# Side-chain swaps in a minibinder against the flagellar export chaperone FliS

The target was FliS from Oscillospiraceae: MNPYQKYMQQSVTTMTPGQLLIALYDKAITEINKAIIFIEEKDIPRAHNSIMRVSDIVDALDAHLKVKYEISDNLAALYQYFRERLVQANVKKDPEILKEILPMITDLRDAFFEANKLVK

The starting design was an 82-residue minibinder: MSREEIERELRRALQEFLEGDDAIISPSSRVLAGLMLAMVFFEGEDDEELRREREDIIREAVERILPTPSRRDGFRPRRAAQ

Here is the predicted structure of the unmutated complex.
Amino acid sequence: MNPYQKYMQQSVTTMTPGQLLIALYDKAITEINKAIIFIEEKDIPRAHNSIMRVSDIVDALDAHLKVKYEISDNLAALYQYFRERLVQANVKKDPEILKEILPMITDLRDAFFEANKLVK
Amino acid sequence: MSREEIERELRRALQEFLEGDDAIISPSSRVLAGLMLAMVFFEGEDDEELRREREDIIREAVERILPTPSRRDGFRPRRAAQ
């Protein structure tokens, strides 16, 4: 086990639930940026894999979101939009779709980051 | 499932995902992530005003994001609040 793997494991074990949620968003942003680069380099297998990881994260964030609140409905609709755009980006290998949704995901991450400051 | 069990399983799944280049988020981890989101941001602490403030932050961001021209093609608002 290298020191960085051991350090990463300890960080996750001490993160709050909100911090873990934000970590998922940060991973999605990283993978989107990687996918854009891989598409531009014509590395189609790696672009595919990065886009699929983003899709998996979006599915995880959307899973079993309750439709009790007005915000829950709109958030679910937004996650559905991300899923549809990610499918198209992957089918077309179109980095402009990824560049369009990247700031949307970033804004959403920043909102959860601010909301997490209000969690005790 | 208790809150502590949910948190433990989510941490295990996230650790696996963050450590691997080819990690896949399992169906059970997606359920746990959804439950954590509901517990932390929508149904979390007992303070109703803090919960409402957190929801307002998220709602305002979602509303800012959603009014794009492409929203009509993929967006389906659930409630027609008039």
């Amino acid at each position: 086990m290298n020191p960085y793997q051991k350090y990463m494991q300890q960080s996750v074990t001490t993160m709050t639930p909100g911090q873990l949620l934000i970590a998922l968003y940060d991973k999605a942003i990283t993978e989107i940026n990687k996918a854009i680069i891989f598409i531009e380099e014509k590395d189609i297998p790696r672009a595919h894999n990065s886009i699929m990881r983003v899709s998996d994260i979006v599915d995880a964030l959307d899973a079993h979101l309750k439709v009790k609140y007005e915000i829950s409905d709109n958030l679910a609709a937004l996650y559905q939009y991300f899923r549809e755009r990610l499918v198209q980006a992957n089918v077309k290998k179109d980095p402009e779709i990824l560049k369009e949704i990247l700031p949307m995901i970033t804004d959403l991450r920043d909102a959860f980051f601010e909301a997490n400051k209000l969690v005790k | 499932m208790s809150r502590e069990e949910i948190e433990r399983e989510l941490r295990r799944a996230l650790q696996e995902f963050l450590e691997g280049d080819d990690a896949i988020i399992s169906p059970s981890s997606r359920v746990l992530a959804g439950l954590m989101l509901a517990m932390v941001f929508f149904e979390g602490e007992d303070d109703e005003e803090l919960r409402r403030e957190r929801e307002d932050i998220i709602r305002e961001a979602v509303e800012r994001i959603l009014p794009t021209p492409s929203r009509r093609d993929g967006f389906r608002p659930r409630r027609a609040a008039q």

All structures and binding effects described here were predicted, and none was measured.

The site was largely helical. Binder helix 1 lay against target L20, L24 and K27, while helix 2 set F41 among target G18, L21, F112, A115 and N116. Helix 3 covered a mostly nonpolar surface running from target L118 past I71 to L78 and M104. Each trial altered the best binder so far, called the parent sequence.

## Trial 1

Relative to the parent sequence, R54→D, I57→M and R59→W made a far poorer predicted binder. In helix 3, R54 had rested on target A115 and L118 and hydrogen-bonded to the latter's backbone. Binder I57 had touched target A111, E114 and A115, and R59 had touched target I71. Aspartate cannot donate arginine's hydrogen bond, a plausible cost, but the variant could not be placed reliably and no swap was isolated.

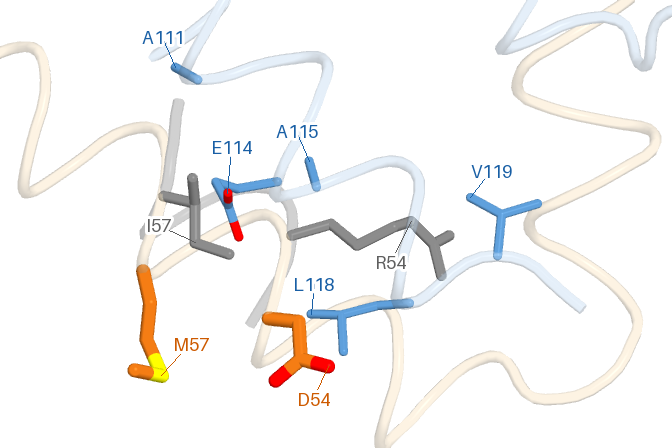
R54→D and I57→M, laid onto the parent pose near target A111, E114, A115 and L118, with old side chains gray, new ones orange and target residues blue. Dashes in these pictures mark polar contacts in a single prediction; some don't hold up in repeat predictions, and the text doesn't count them.

## Trial 2

Given R54→V, I65→L and S70→A, the binder was expected to bind FliS worse. Valine could not supply the bond from R54 to the target L118 backbone. Farther along helix 3, I65 had sat among target L78, M104, D107 and L108, whereas S70 had no stable partner. With no dependable model of the new complex, the cause remained uncertain.

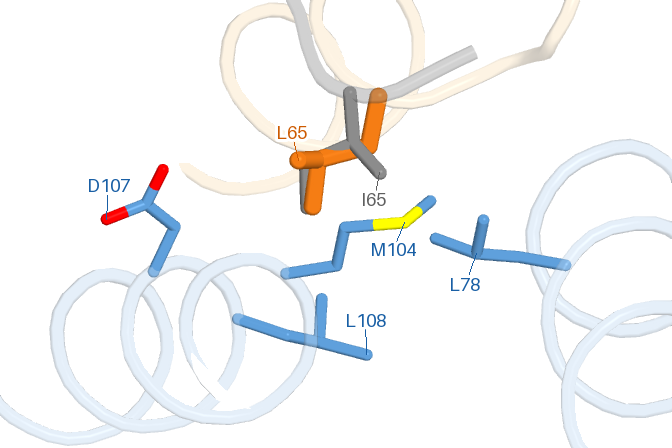
I65→L beside target L78, M104, D107 and L108.

## Trial 3

Once E43→L and L50→R were made, the predicted grip was looser than that of the parent sequence. E43 in helix 2 had formed a salt bridge with target K68, and L50 in helix 3 had leaned on target L118. Removing a paired charge while adding a charge at a nonpolar contact may have spoiled both matches, although the new arrangement was unresolved.

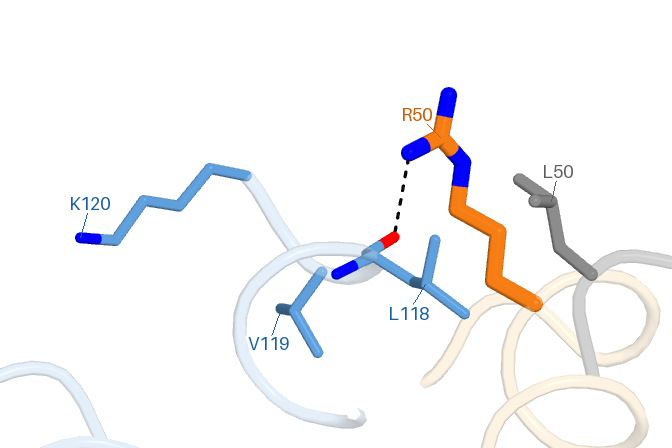
L50→R beside target L118, V119 and K120.

## Trial 4

Compared with the parent sequence, D21→P and M36→R gave a poorer predicted binder. The backbone of loop residue D21 had hydrogen-bonded to target R53, and M36 in helix 2 had covered target P17. Proline may have distorted the loop, and arginine may have suited that nonpolar ring poorly, but no reliable pose emerged to support either idea.

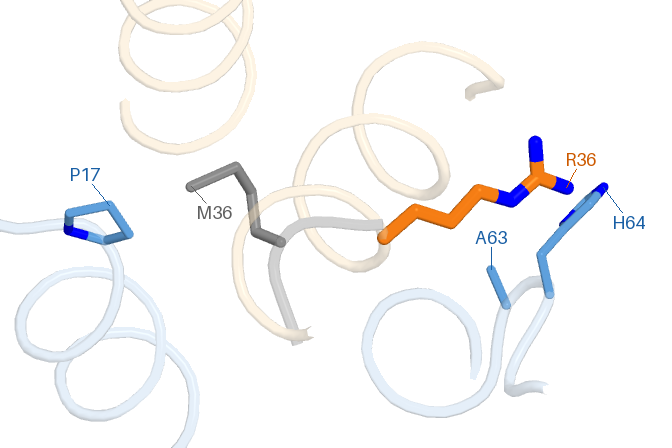
M36→R, laid onto the parent pose near target P17, A63 and H64.

## Trial 5

With R11→S, E43→N and R54→F, the binder was expected to bind far worse. R11 in helix 1 had hydrogen-bonded to the backbone of target V12 and M15, E43 had paired with target K68, and R54 had bonded to target L118. The variant's placement was uncertain, but short serine, neutral asparagine and nonpolar phenylalanine probably could not maintain these polar links.

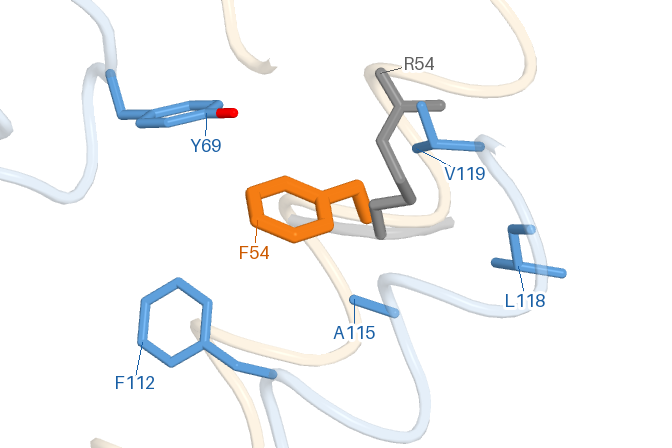
R54→F beside target Y69, F112, A115, L118 and V119.

## Trial 6

After A33→M and I57→W, the modelled grip was far looser. A33 in helix 2 had only grazed target A60, while binder I57 had fitted against target A111, E114 and A115. Both swaps added bulk and may have held the helices away from FliS, though no trustworthy complex was obtained.

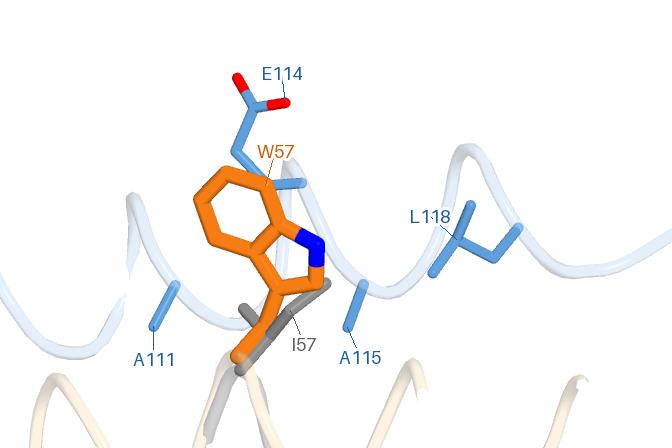
I57→W beside target A111, E114, A115 and L118.

## Trial 7

Relative to the parent sequence, F17→R, E55→S and I58→F produced a much poorer predicted binder. F17 in helix 1 had contacted target L24, K27 and I57. In helix 3, I58 had nestled among target I71, F112 and A115, with E55 only skimming target Y69 and I71. A positive charge near target K27 or crowding near target F112 could have been responsible, but the binding mode was undetermined.

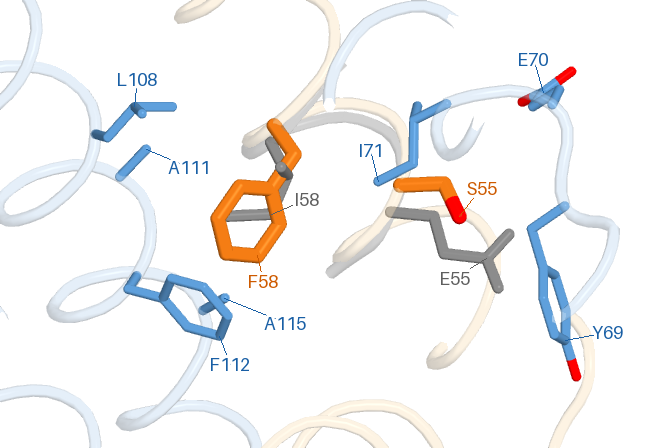
I58→F and E55→S beside target Y69, I71, F112 and A115.

## Trial 8

Given I25→L, I65→L and P69→A, the binder was expected to bind better, and it became the parent sequence. Loop residue L25 kept target D56 but lost target I57, and binder L65 retained all of isoleucine's partners. A69 reached target Y81, where proline had made no lasting contact.

Elsewhere, binder T68 met target M104, F17 met target R53, and G34 formed a backbone-to-backbone hydrogen bond with target A60. Proline lacks the amide hydrogen used in helical bonding, so its removal may have settled the end of helix 3, although that swap was not tested alone.

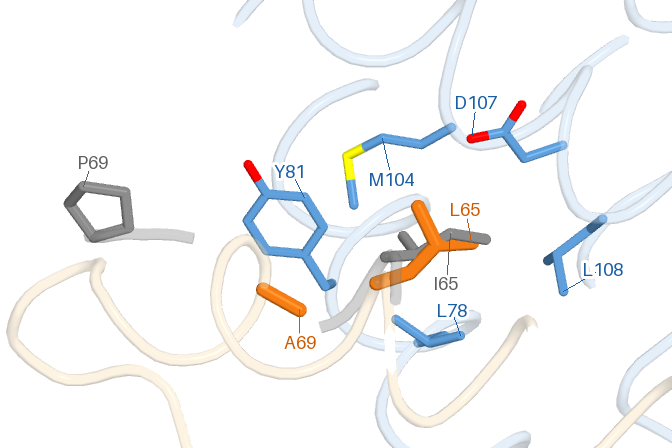
I65→L and P69→A beside target L78, Y81, M104, D107 and L108.

## Trial 9

Once L18→E and F42→W were made, the computed grip loosened. In helix 1, E18 formed a salt bridge with target K27 but gave up leucine's contacts with target M8 and A23. In helix 2, W42 kept target I71 and added target Y69, to which E43 now hydrogen-bonded, while G34 lost its bond to target A60. The new interactions apparently did not repay the losses.

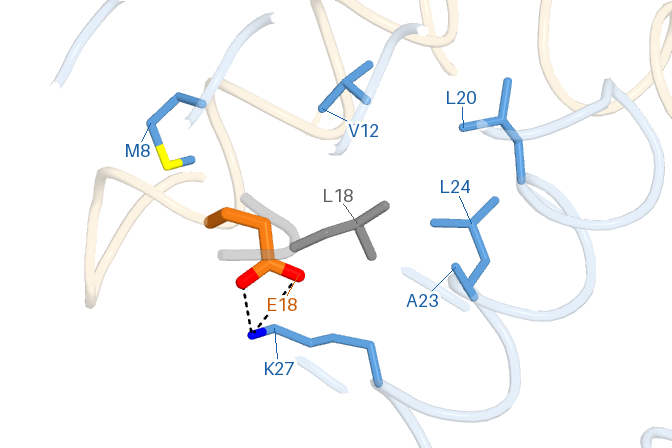
L18→E beside target M8, A23, L24 and K27.

## Trial 10

Against the parent sequence, A33→D and L37→E made a far poorer predicted binder. L37 had rested on target L21, but glutamate found no steady partner. The pose shifted: position 33 left target A60 to hydrogen-bond with target H64, and binder R30 and G34 lost their links to target D56 and A60. This face of helix 2 probably could not bury the added charges.

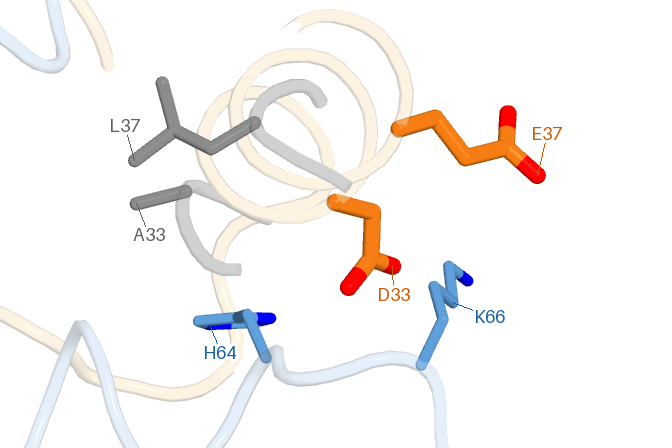
L37→E and A33→D near target H64 and K66, with the old binder laid onto the new pose.

## Trial 11

With F17→Q, V40→I and R54→Y, binding was expected to be far worse. F17 had spanned target L24, K27, R53 and I57, and V40 in helix 2 had touched target P17 and V119. No convincing pose was found, but glutamine offered less nonpolar surface than phenylalanine, and tyrosine was unlikely to reproduce the bond from R54 to the target L118 backbone.

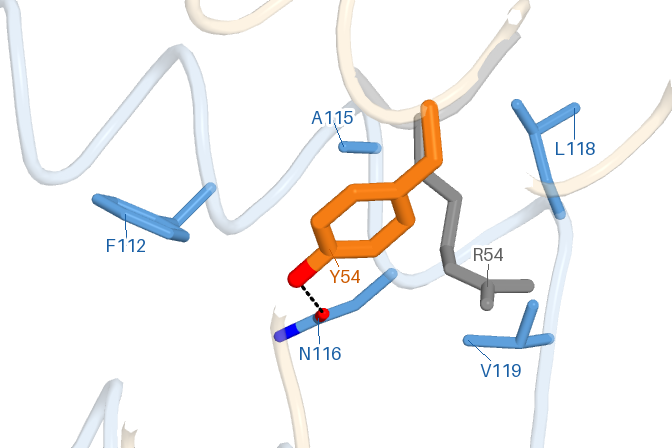
R54→Y beside target F112, A115, L118 and V119.

## Trial 12

After R11→K, E53→S and L66→I, the binder was predicted to grip about as tightly as the parent sequence, which was retained. K11 lost target V12 and T13 but still bonded to the backbone of target M15 and touched target L20. In helix 3, position 53 remained marginal to target L118, and I66 preserved the contacts with target N74 and L78. Similar chemistry seemed sufficient at positions 11 and 66.

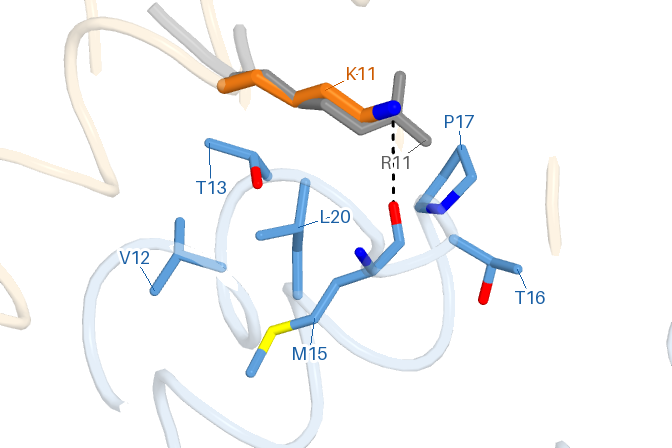
R11→K beside target V12, T13, M15 and L20.

## Trial 13

Relative to the parent sequence, L14→I and A33→H gave a poorer predicted binder. I14 in helix 1 kept target L20 but lost target L24. H33 reached beyond target A60 to L21 and L61, yet the salt bridge from R30 to target D56 and the bond from G34 to target A60 disappeared. The larger ring may have prevented the close approach of helix 2.

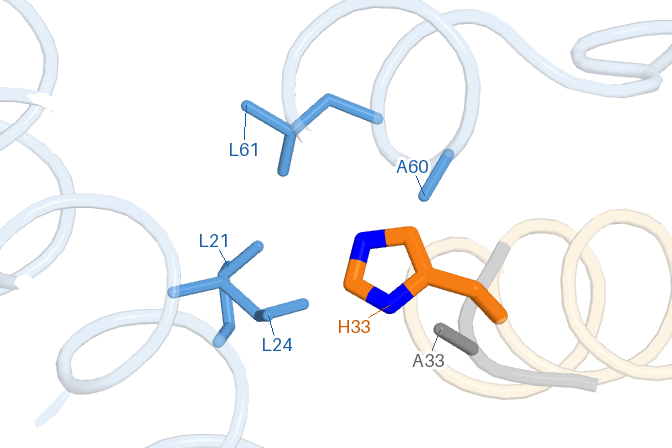
A33→H beside target L21, L24, A60 and L61.

## Trial 14

Given F41→A and A81→L, the binder was expected to bind worse. F41 had filled the space among target G18, L21, F112, A115, N116 and V119, and alanine held none of these contacts. Neighbouring V40 also lost target V119. Because tail position 81 had no stable contact in either form, the missing aromatic ring was the likelier cause.

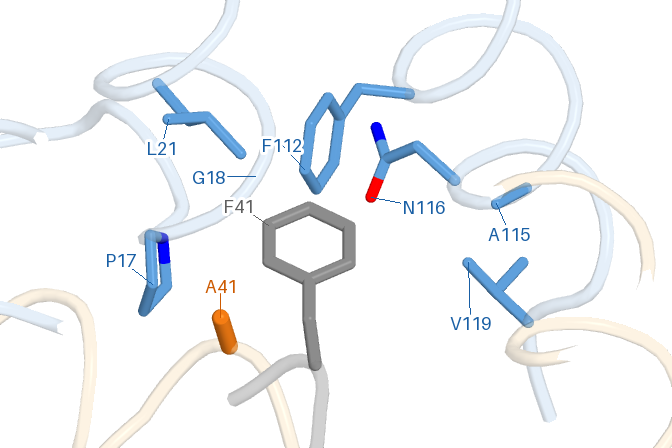
F41→A beside target G18, L21, F112, A115, N116 and V119.

## Trial 15

Once L35→R and A80→V were made, the predicted grip tightened, and this variant became the parent sequence. L35 in helix 2 had only brushed target H64, and neither R35 nor tail position 80 engaged FliS steadily. Binder L65 even lost target L108. The contacts did not explain the gain, although arginine may have suited a solvent-facing position better than leucine.

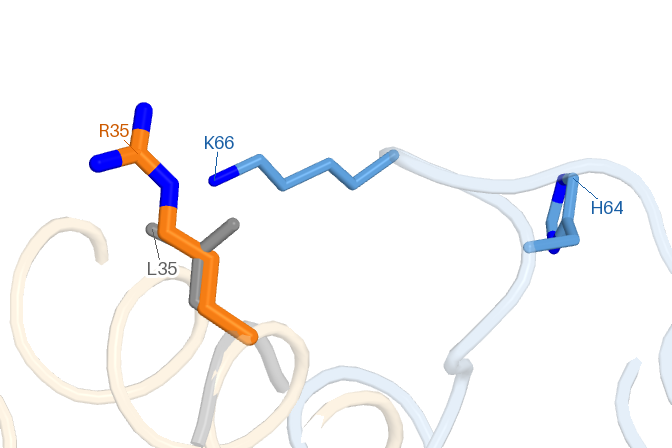
L35→R near target H64 and K66.

## Trial 16

Compared with the new parent sequence, L37→S and M39→P made a poorer predicted binder. L37 had bridged target L21, L61 and F112, whereas serine touched target L20 and L21. P39 gained a contact with target L65, but helix 1 rearranged its contacts, and R11 lost its bond to target M15. Both a small polar residue in a hydrophobic pocket and a proline within helix 2 were plausible liabilities.

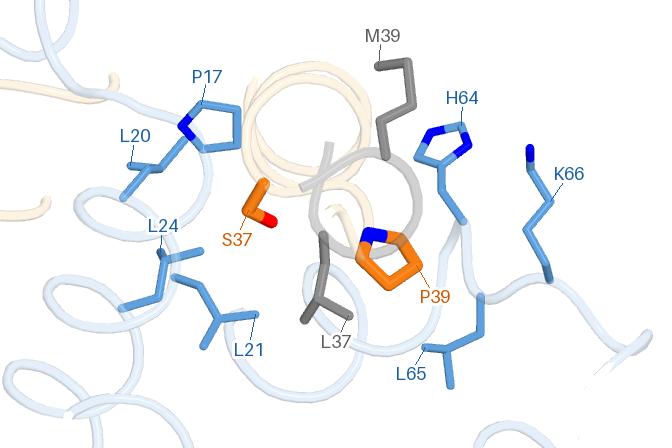
L37→S and M39→P beside target L20, L21, H64 and L65.

## Trial 17

With the loop swaps A23→T and D73→Q, the binder was expected to bind much as before, and neither was kept. Position 23 stayed at the fringe of target R53. Q73 gained target Y81, and binder V31 and R35 met target H64, but V62 and L66 lost target L78. The peripheral gains may simply have offset those losses.

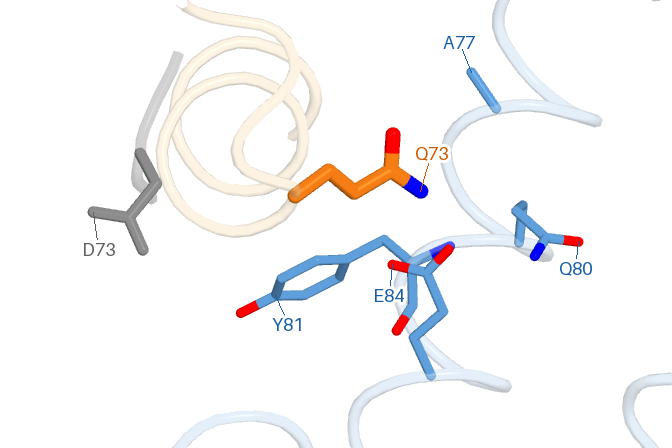
D73→Q near target A77, Q80, Y81 and E84, with the old binder laid onto the new pose.

## Trial 18

After M36→E and A38→L in helix 2, the modelled grip was looser. Glutamate largely gave up methionine's contact with target P17, which binder E7 also lost. L38 reached target L65 and F112, whereas alanine had merely skirted target Y69. The added packing may have been outweighed by uncovering target P17, or the extra bulk may itself have displaced the helix.

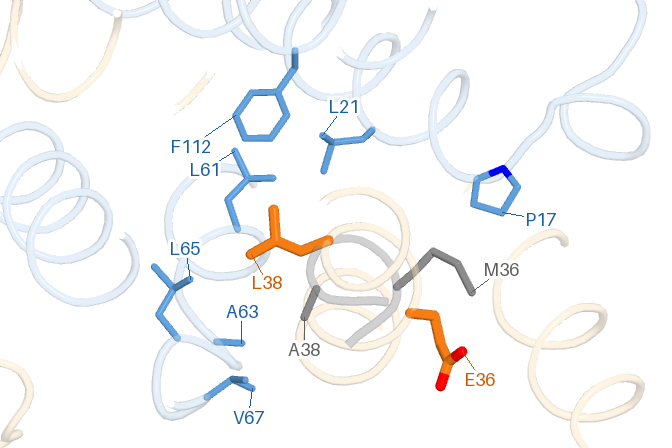
A38→L and M36→E beside target P17, L21, L65 and F112.

## Trial 19

Relative to the parent sequence, L25→M and L37→A yielded a poorer predicted binder. M25 kept target D56 and I57 and added target A60, although G34 lost its bond to that residue. A37 touched target L21 and H64 but no longer reached target L61 or F112. As with serine, a short side chain at position 37 probably left the pocket underfilled.

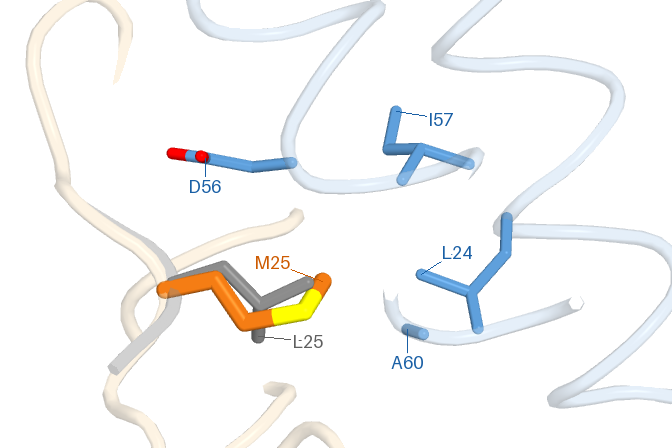
L25→M beside target L24, D56, I57 and A60.

## The final design

The best design came from trial 15 and carried I25→L, L35→R, I65→L, P69→A and A80→V. Its interface was modelled with confidence, and it was predicted to bind far better than the start.

Its sequence was: MSREEIERELRRALQEFLEGDDAILSPSSRVLAGRMLAMVFFEGEDDEELRREREDIIREAVERLLPTASRRDGFRPRRVAQ

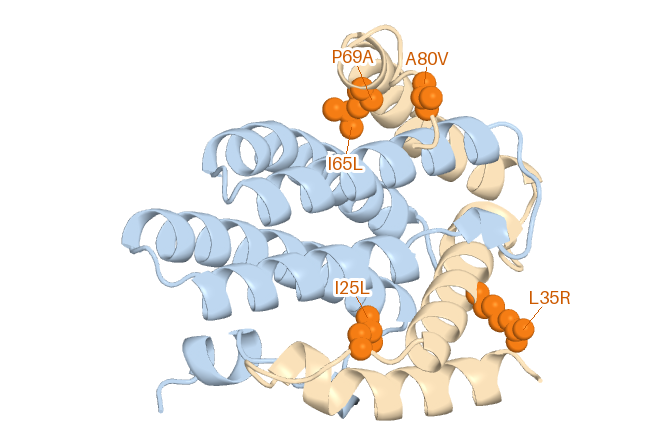
The final complex, with FliS pale blue, the binder pale orange and side chains that differ from the start as orange spheres.

## What FliS wanted from a binder

The predictions favored a hydrophobic centre on helix 2, with leucine at 37 against target L21, L61 and F112, phenylalanine at 41 between target L21 and F112, and methionine at 36 over target P17. Nonpolar residues flanked it at binder positions 14, 17 and 18 near target L24, and at 57, 58, 62, 65 and 66 along helix 3. Alanine at 69, facing target Y81, and arginine at 35 each accompanied a gain.

The favored polar links were long hydrogen-bond donors reaching the target backbone, namely arginine or lysine at 11 and arginine at 54. A small residue at 33 appeared to preserve the links from binder R30 and G34 to target D56 and A60.

Because swaps always came in groups, these preferences remained inferences. Taken together, the predictions argued against charging the nonpolar contacts, shrinking binder positions 37 or 41, enlarging 33, 57 or 58, replacing R54, or placing proline in a contacting helix.